User: Which surface of the target does this nanobody cover? The target is a DUF1722 domain-containing protein from Lactobacillales.

Target sequence: MSQWQQDWAYQKYWVMAHSQQHYNAIRQLARHNDWSATKQERYQQLLAEAEQITPTKATLTTAYQHVWGYFKKQCTLAEKQRYLNLLTNLTPAHDQLGPFLWQLTVKYEVAYLLASRLLRTFDQHENQR

Starting nanobody: DVQLVESGGGLVQPGGSLRLSCAASGFTGPPYSMGWFRQAPGKEREFIGGIILVGGRTYYAVSVKGRFTISRDNSKNTLYLQMNSLRPEDTAVYYCAAVVLLDATVDSYQQYWGQGTLVTVSS

Predicted structure:
């Protein structure tokens, strides 16, 4: 596994939350496993462009639905109902879903998401041990 | 066959220090991330901290920040947990975990666990 793949694992849901178009462009860039200096430069450009895009309800919804997939087999009925309620009420200005998904990440010990850029933005450590 | 083997646990007095190791073997390439968890008797397992191997970004739970340090030795494929200023509440079985990415577009991953090493902080 190369350095760009590890960076992309960190960045992936962050980019998706900002722009599906940029997320898709980076996936196409990675498609043939033939990474080059030119692809690295393009990757960094796409990341920089995504940083300038403000999340929308649509892009946040897409990213959070993908994150929710990590919990679907483990979650309780109450957690699923909470997820659906918070998703219904989601706006960029009033996002209670991100913090909830972080709580689930910690509870279910999903190490990939614990390291993920998007999820780490909600790391306020409301620790219950 | 992927294996994570923790070592370095033992009995230590409050205020003391201990260094845990996690030897990783059987990986076809370096993992994406590695980390430490712990489980105290009668409690749920909790996340302590981790490292993303490329770039070396570390992150810690609030309960141990400033007291514990995560590092690794790339040449030995070994993760370390340096624990300082130990308290009785740090008594737990400490587990190493690793994440491996399974495809080039990072659409799937596998998480591996060690069997744990016991740390007891007591007078």
């Amino acid at each position: 596994m190369s350095q760009w793949q590890q960076d992309w694992a960190y960045q992936k849901y962050w980019v998706m939350a900002h722009s599906q178009q940029h997320y898709n462009a980076i996936r196409q860039l990675a498609r043939h496993n033939d990474w080059s200096a030119t692809k690295q430069e393009r990757y960094q450009q796409l990341l920089a462009e995504a940083e300038q895009i403000t999340p929308t309800k649509a892009t946040l919804t897409t990213a959070y639905q993908h994150v929710w997939g990590y919990f679907k087999k483990q979650c309780t009925l109450a957690e699923k109902q909470r997820y659906l309620n918070l998703l219904t009420n989601l706006t960029p200005a009033h996002d209670q879903l991100g913090p909830f998904l972080w709580q689930l990440t910690v509870k279910y010990e999903v190490a990939y998401l614990l390291a993920s850029r998007l999820l780490r933005t909600f790391d306020q450590h409301e620790n219950q041990r | 066959d992927v294996q994570l083997v923790e070592s370095g646990g033992g009995l230590v007095q409050p205020g003391g220090s201990l260094r845990l190791s996690c030897a990783a073997s059987g990986f076809t390439g370096p993992p994406y991330s590695m980390g430490w968890f712990r489980q105290a008797p009668g409690k749920e397992r909790e996340f302590i901290g981790g490292i993303i191997l490329v770039g070396g970004r570390t992150y810690y739970a609030v309960s141990v920040k400033g007291r514990f340090t995560i590092s690794r030795d790339n040449s030995k494929n070994t993760l370390y947990l340096q624990m300082n200023s130990l308290r009785p509440e740090d008594t737990a079985v400490y587990y190493c975990a690793a994440v491996v990415l399974l495809d080039a577009t990072v659409d799937s991953y596998q998480q591996y666990w060690g069997q744990g090493t016991l740390v007891t902080v007591s007078s």

Advisor: It covers a mostly helical surface that joins the target's N-terminal region, around Gln6 to Lys12, with the stretch from Glu109 to Arg120. All three CDRs and several framework residues take part. Numbering runs sequentially along each chain, without an antibody scheme. Every structure and change in binding described here is computed, and none has been measured.

User: How does V54N alter the way the binder recognises the target?

Advisor: Predicted recognition is about the same. In CDR2, asparagine keeps valine's contacts with target Gln3 and Gln6 and adds a hydrogen bond to the Gln3 backbone. That bond may only repay the cost of shedding water. Val54 stays.

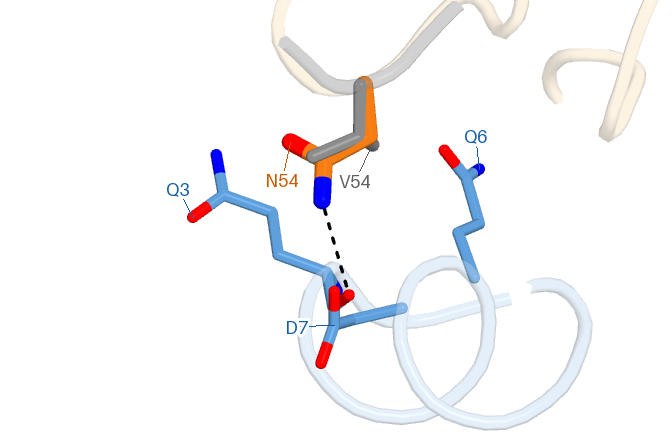
V54N beside target Gln3, Gln6 and Asp7, with the old side chain gray, the new one orange and target residues blue. Throughout, dashed lines are the polar contacts of just the one model drawn; the description keeps to bonds found in a majority of the models.

User: Does the L101H+A104G mutant lose affinity for the target?

Advisor: Yes, predicted affinity falls sharply. In CDR3, Leu101 rests against target Met1, Gln5, Ala9 and Tyr112, while Ala104 only grazes the surface. The mutant cannot be placed reliably, so its contacts are unknown. A more polar histidine or a loop loosened by glycine could be responsible.

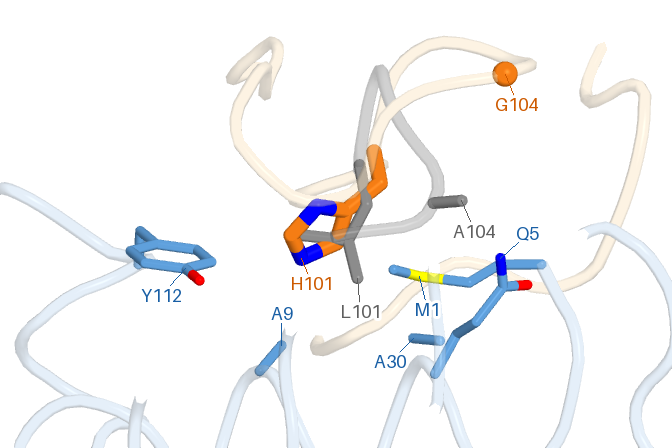
L101H+A104G with target Met1, Gln5, Ala9, Ala30 and Tyr112.

User: Does L53I do anything to binding at all?

Advisor: Not really, it is predicted to be neutral. Either side chain at this CDR2 position just brushes target Gln6, so moving the branch point probably matters little. The starting design stands.

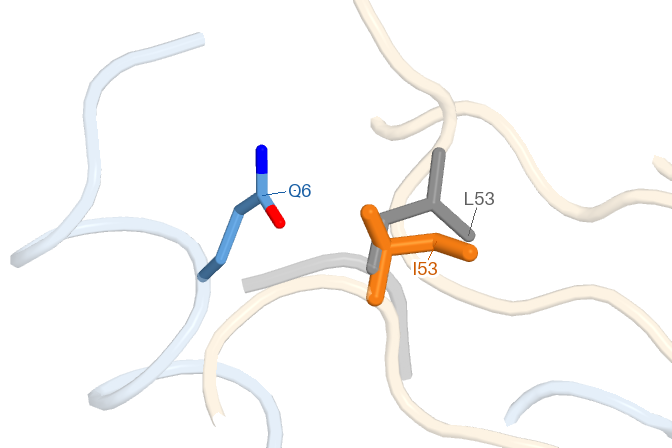
L53I beside target Gln6.

User: State how Y32T+D107L alters the interaction between the binder and the target.

Advisor: The modelled interaction is greatly diminished. Tyr32 in CDR1 lies against target Gln6, Ala9, Tyr112 and Ala115, and Asp107 in CDR3 forms a salt bridge with target Arg27. No dependable pose emerges for the mutant. Losing the broad ring, the charge or both could explain the drop.

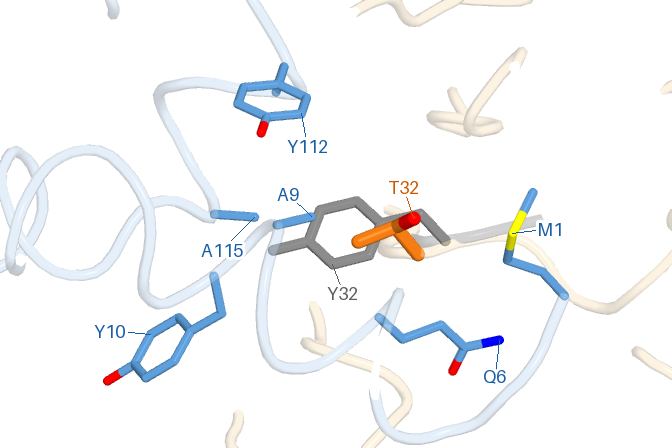
Y32T among target Gln6, Ala9, Tyr10, Tyr112 and Ala115.

User: Does Y109N weaken the interaction?

Advisor: No, the interaction is predicted to tighten considerably. Tyr109 in CDR3 leans on target Tyr70 and Tyr112. Asparagine keeps the Tyr112 contact and hydrogen-bonds to Tyr70, although binder Leu101 loses its own contact with Tyr112. A compact amide seems to suit these two rings better than a third ring does. This mutant becomes the best design so far.

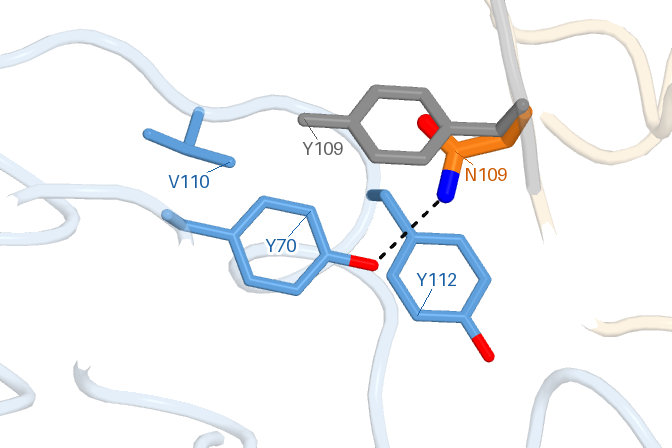
Y109N with target Tyr70, Val110 and Tyr112.

User: Following V99L, how does the binder compare with the best design so far?

Advisor: It is expected to bind far worse. Both residues at this CDR3 position contact target Ala111 and Tyr112. With leucine, however, binder Asn109 loses its bond to target Tyr70, and binder Tyr32 loses its Tyr112 contact and its bond to the Ala115 backbone. Binder Leu101 regains Tyr112, but the longer side chain at 99 may push other neighbours out of place.

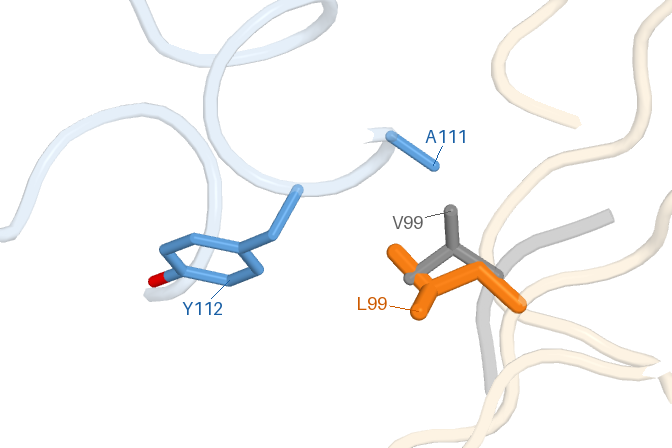
V99L against target Ala111 and Tyr112.

User: How does Y32I+V106Y alter recognition of the target?

Advisor: Predicted recognition worsens greatly. Binder Ile32 still meets target Gln6, Ala9 and Tyr112 but gives up tyrosine's packing and hydrogen bonds with Tyr10 and Ala115. In CDR3, Val106 sits against target Gln5, Trp8 and Ala9 and bonds to Lys12 through its backbone, whereas Tyr106 only skims Arg27, perhaps being too large for that spot. Either edit could account for the loss.

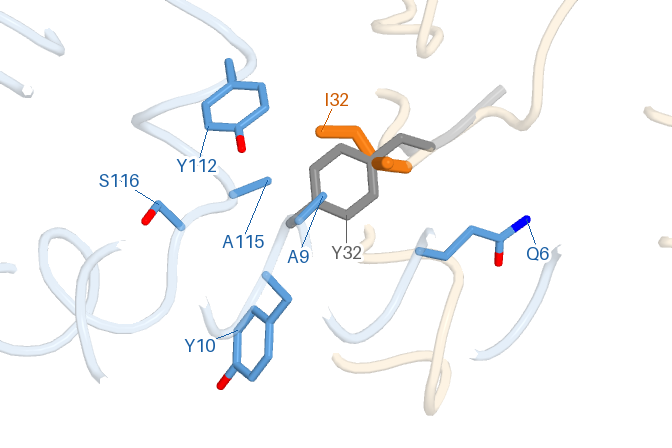
Y32I among target Gln6, Ala9, Tyr10, Tyr112 and Ala115.

User: Does the I52L+Y59R mutant lose affinity?

Advisor: Yes, computed affinity is lost. In CDR2, Leu52 largely withdraws from target Tyr10 and Ala115, which isoleucine covers. Binder Tyr59 lies along target Leu114, Ala115 and Arg120. Arginine finds new contacts, including a salt bridge to target Asp123, but brings its positive charge close to Arg120. Binder Tyr32 also loses packing, so both poorer fit and repulsion are plausible causes.

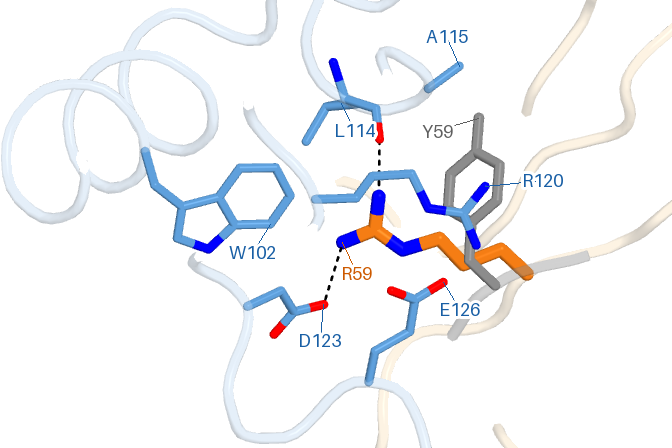
Y59R with target Trp102, Leu114, Arg120 and Asp123.

User: Does Y59F+L101I do anything to binding?

Advisor: Not really, the prediction is neutral. Binder Phe59 keeps tyrosine's contacts with target Leu114, Ala115 and Arg120, suggesting that the ring matters more than the hydroxyl. Binder Ile101 trades target Gln6 for Tyr112. Further along CDR3, Asp107 gains a salt bridge to target Lys12 while Val106 loses some packing. Neither edit is kept.

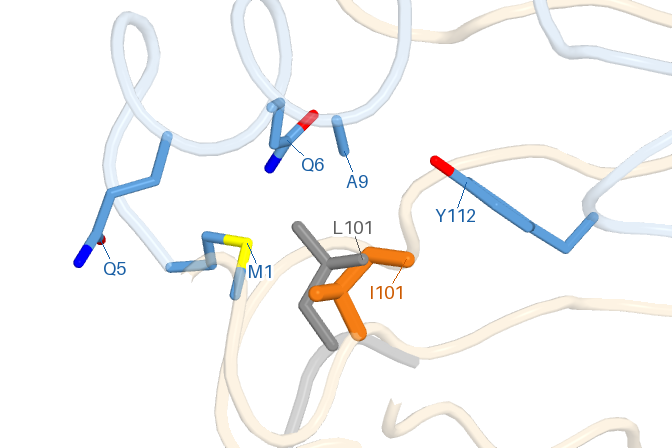
L101I with target Met1, Gln6, Ala9 and Tyr112.

User: State how T105D+V106G alters the interaction.

Advisor: It leaves the modelled interaction essentially unaltered. Binder Gly106 gives up valine's packing, but Asp105, replacing a loosely engaged threonine, hydrogen-bonds to target Trp8, pairs with Arg27 and takes over the backbone bond to Lys12. The gains and losses may cancel, and the pair is not carried forward.

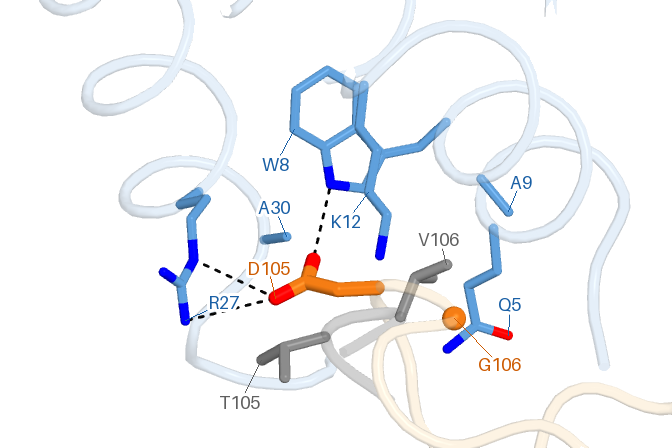
T105D+V106G with target Trp8, Ala9, Lys12 and Arg27.

User: Does R57H weaken the interaction?

Advisor: No, the predicted interaction is essentially unaffected. Arg57 in CDR2 makes only glancing contact with target Tyr10, and histidine has no lasting partner, so there seems little to lose. Y109N remains the only edit retained.

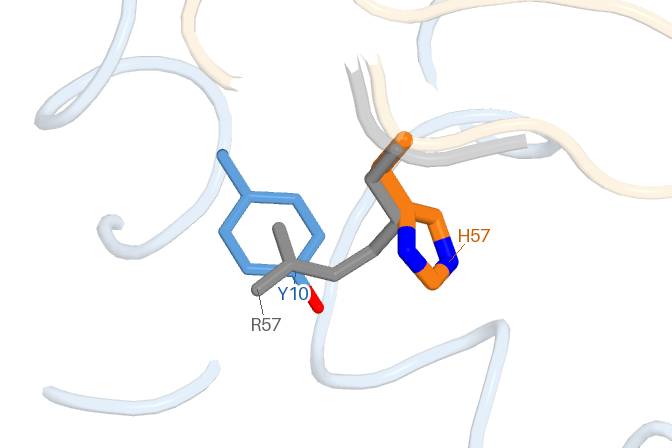
R57H near target Tyr10.

User: Following P30I+L102I, how does the binder compare with the best design so far?

Advisor: It is predicted to bind better, and both edits are kept. Pro30 in CDR1 hardly reaches the target, whereas isoleucine settles against target Ser2, Gln5 and Gln6, and the backbone of binder Pro31 gains a hydrogen bond to Gln6. CDR3 position 102 makes almost no contact before or after. The contacts point to Ile30, though neither edit is tested alone.

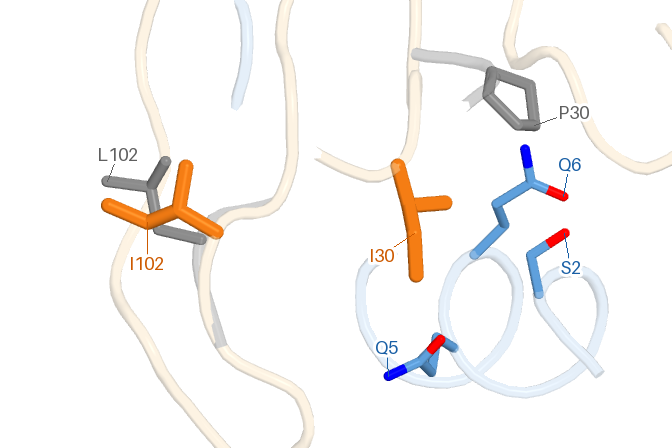
P30I+L102I with target Ser2, Gln5 and Gln6, the old binder laid onto the new pose.

User: How does I30S alter recognition?

Advisor: Computed recognition worsens. Binder Ser30 retains just a light touch on target Gln5, where isoleucine covers Ser2, Gln5 and Gln6. Even polar residues offer carbon surfaces to pack against, and serine is probably too small to use them. Ile30 stays.

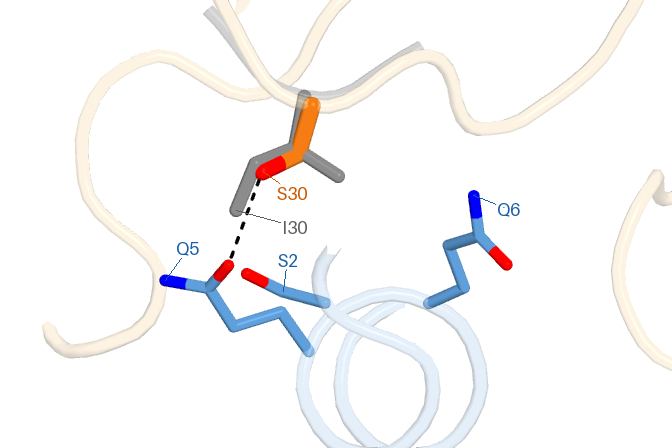
I30S beside target Ser2, Gln5 and Gln6.

User: Does the Y59D+V99M mutant lose affinity?

Advisor: Yes, a large loss is predicted. With no trustworthy pose for the mutant, only the old contacts offer clues. Aspartate removes the binder's ring from target Leu114, Ala115 and Arg120. Methionine may crowd valine's place against target Ala111 and Tyr112, as leucine appears to. The two effects cannot be separated.

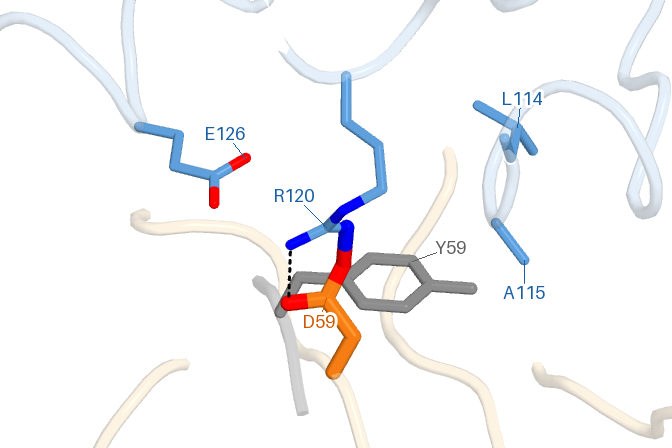
Y59D with target Leu114, Ala115, Arg120 and Glu126.

User: Does Y32F+N109Y do anything to binding?

Advisor: Yes, it is predicted to weaken it. Binder Phe32 keeps the ring's packing but loses the hydrogen bond to the target's Ala115 backbone, and binder Tyr109 gives up asparagine's bond to target Tyr70. The reversal at 109 is the likelier cause, given the effect of Y109N alone.

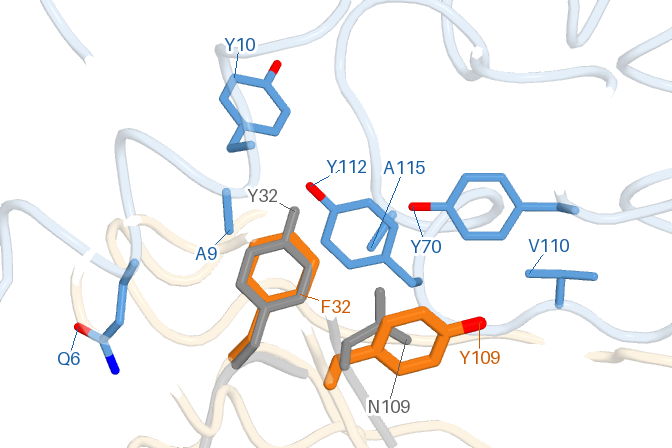
Y32F+N109Y with target Tyr10, Tyr70, Tyr112 and Ala115.

User: State how V99F+D107F alters the interaction.

Advisor: The computed interaction is severely diminished. Binder Val99 fits against target Ala111 and Tyr112, and binder Asp107 pairs with target Lys12 in the best design so far. The mutant's placement is uncertain, but one phenylalanine may be too bulky, and the other cannot form a salt bridge.

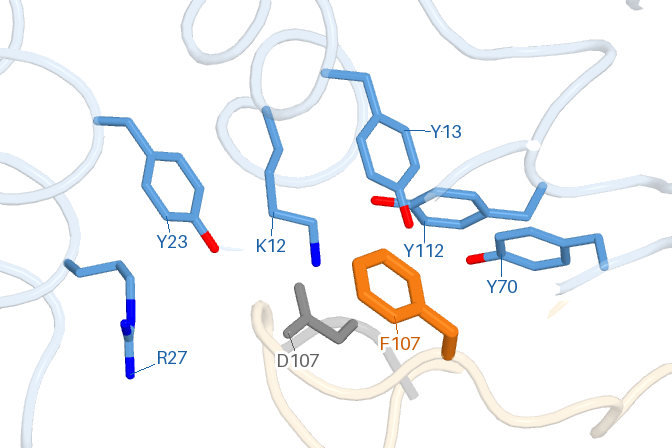
D107F with target Lys12, Tyr13, Tyr23 and Arg27.

User: Does A104W+T105D weaken the interaction?

Advisor: No, it is expected to stay much the same. Binder Trp104 spreads over target Trp4, Gln5, Trp8, Arg27 and Ala30, far beyond alanine's reach. Binder Asp105 exchanges threonine's contacts with target Ala30 and Arg31 for a salt bridge to Arg27. The contacts do not explain why this larger footprint brings no gain, and neither edit is kept.

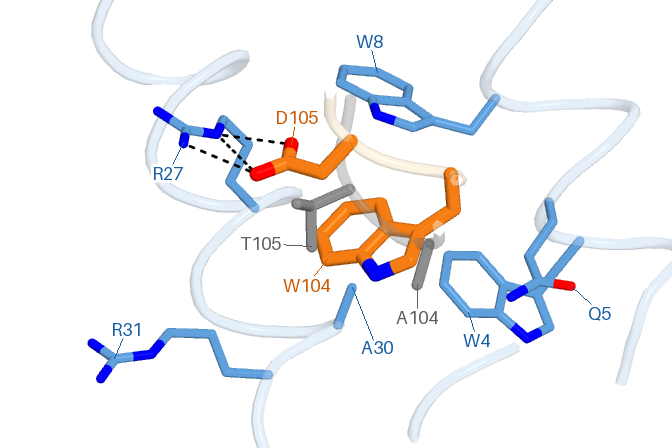
A104W+T105D with target Trp4, Trp8, Arg27, Ala30 and Arg31.

User: Following P31I+Y32F, how does the binder compare with the best design so far?

Advisor: It is predicted to bind better, and both edits are carried forward. Binder Ile31 keeps proline's backbone bond to target Gln6. Binder Phe32 covers the same target residues as tyrosine, without the bond to Ala115. These contacts do not account for the gain. Replacing proline might let CDR1 settle more comfortably, but neither edit is isolated.

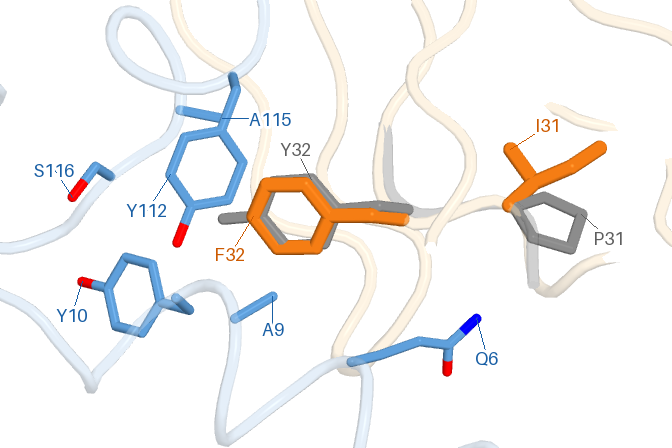
P31I+Y32F with target Gln6, Ala9, Tyr10, Tyr112 and Ala115.

User: Which design is best overall?

Advisor: It is the one carrying P30I+P31I+Y32F+L102I+Y109N, which has a confidently modelled interface and is predicted to bind far better than the start.

Final sequence: DVQLVESGGGLVQPGGSLRLSCAASGFTGIIFSMGWFRQAPGKEREFIGGIILVGGRTYYAVSVKGRFTISRDNSKNTLYLQMNSLRPEDTAVYYCAAVVLIDATVDSNQQYWGQGTLVTVSS

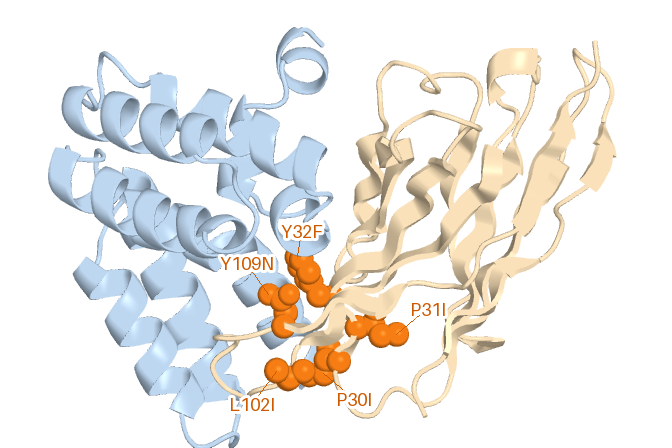
The whole final complex, with the target pale blue, the binder pale orange and the side chains that differ from the start as orange spheres.

User: What does this target want from a binder?

Advisor: In CDR3, the predictions favor asparagine over tyrosine at 109, where it bonds to target Tyr70, and a compact valine at 99 against target Ala111 and Tyr112. In CDR1, they favor isoleucine at 30 along the target's first helix, and isoleucine at 31 together with phenylalanine at 32, whose ring spans both parts of the site.

The favored design also keeps binder Ile52 and an aromatic ring at 59 near target Ala115, an aliphatic residue at 101 by target Ala9, and Asp107 within reach of target Lys12 or Arg27, although the evidence for these comes from paired edits. Framework Phe37, Arg45, Phe47 and Trp113 surround target Glu109 and Leu114 but are never varied.

The predictions argue against enlarging binder position 99 or placing serine at 30 and, less certainly, against removing the rings at 32 and 59 or the charge at 107. They tolerate the edits tried at 53, 54 and 57, and they do not reward extra contacts for their own sake.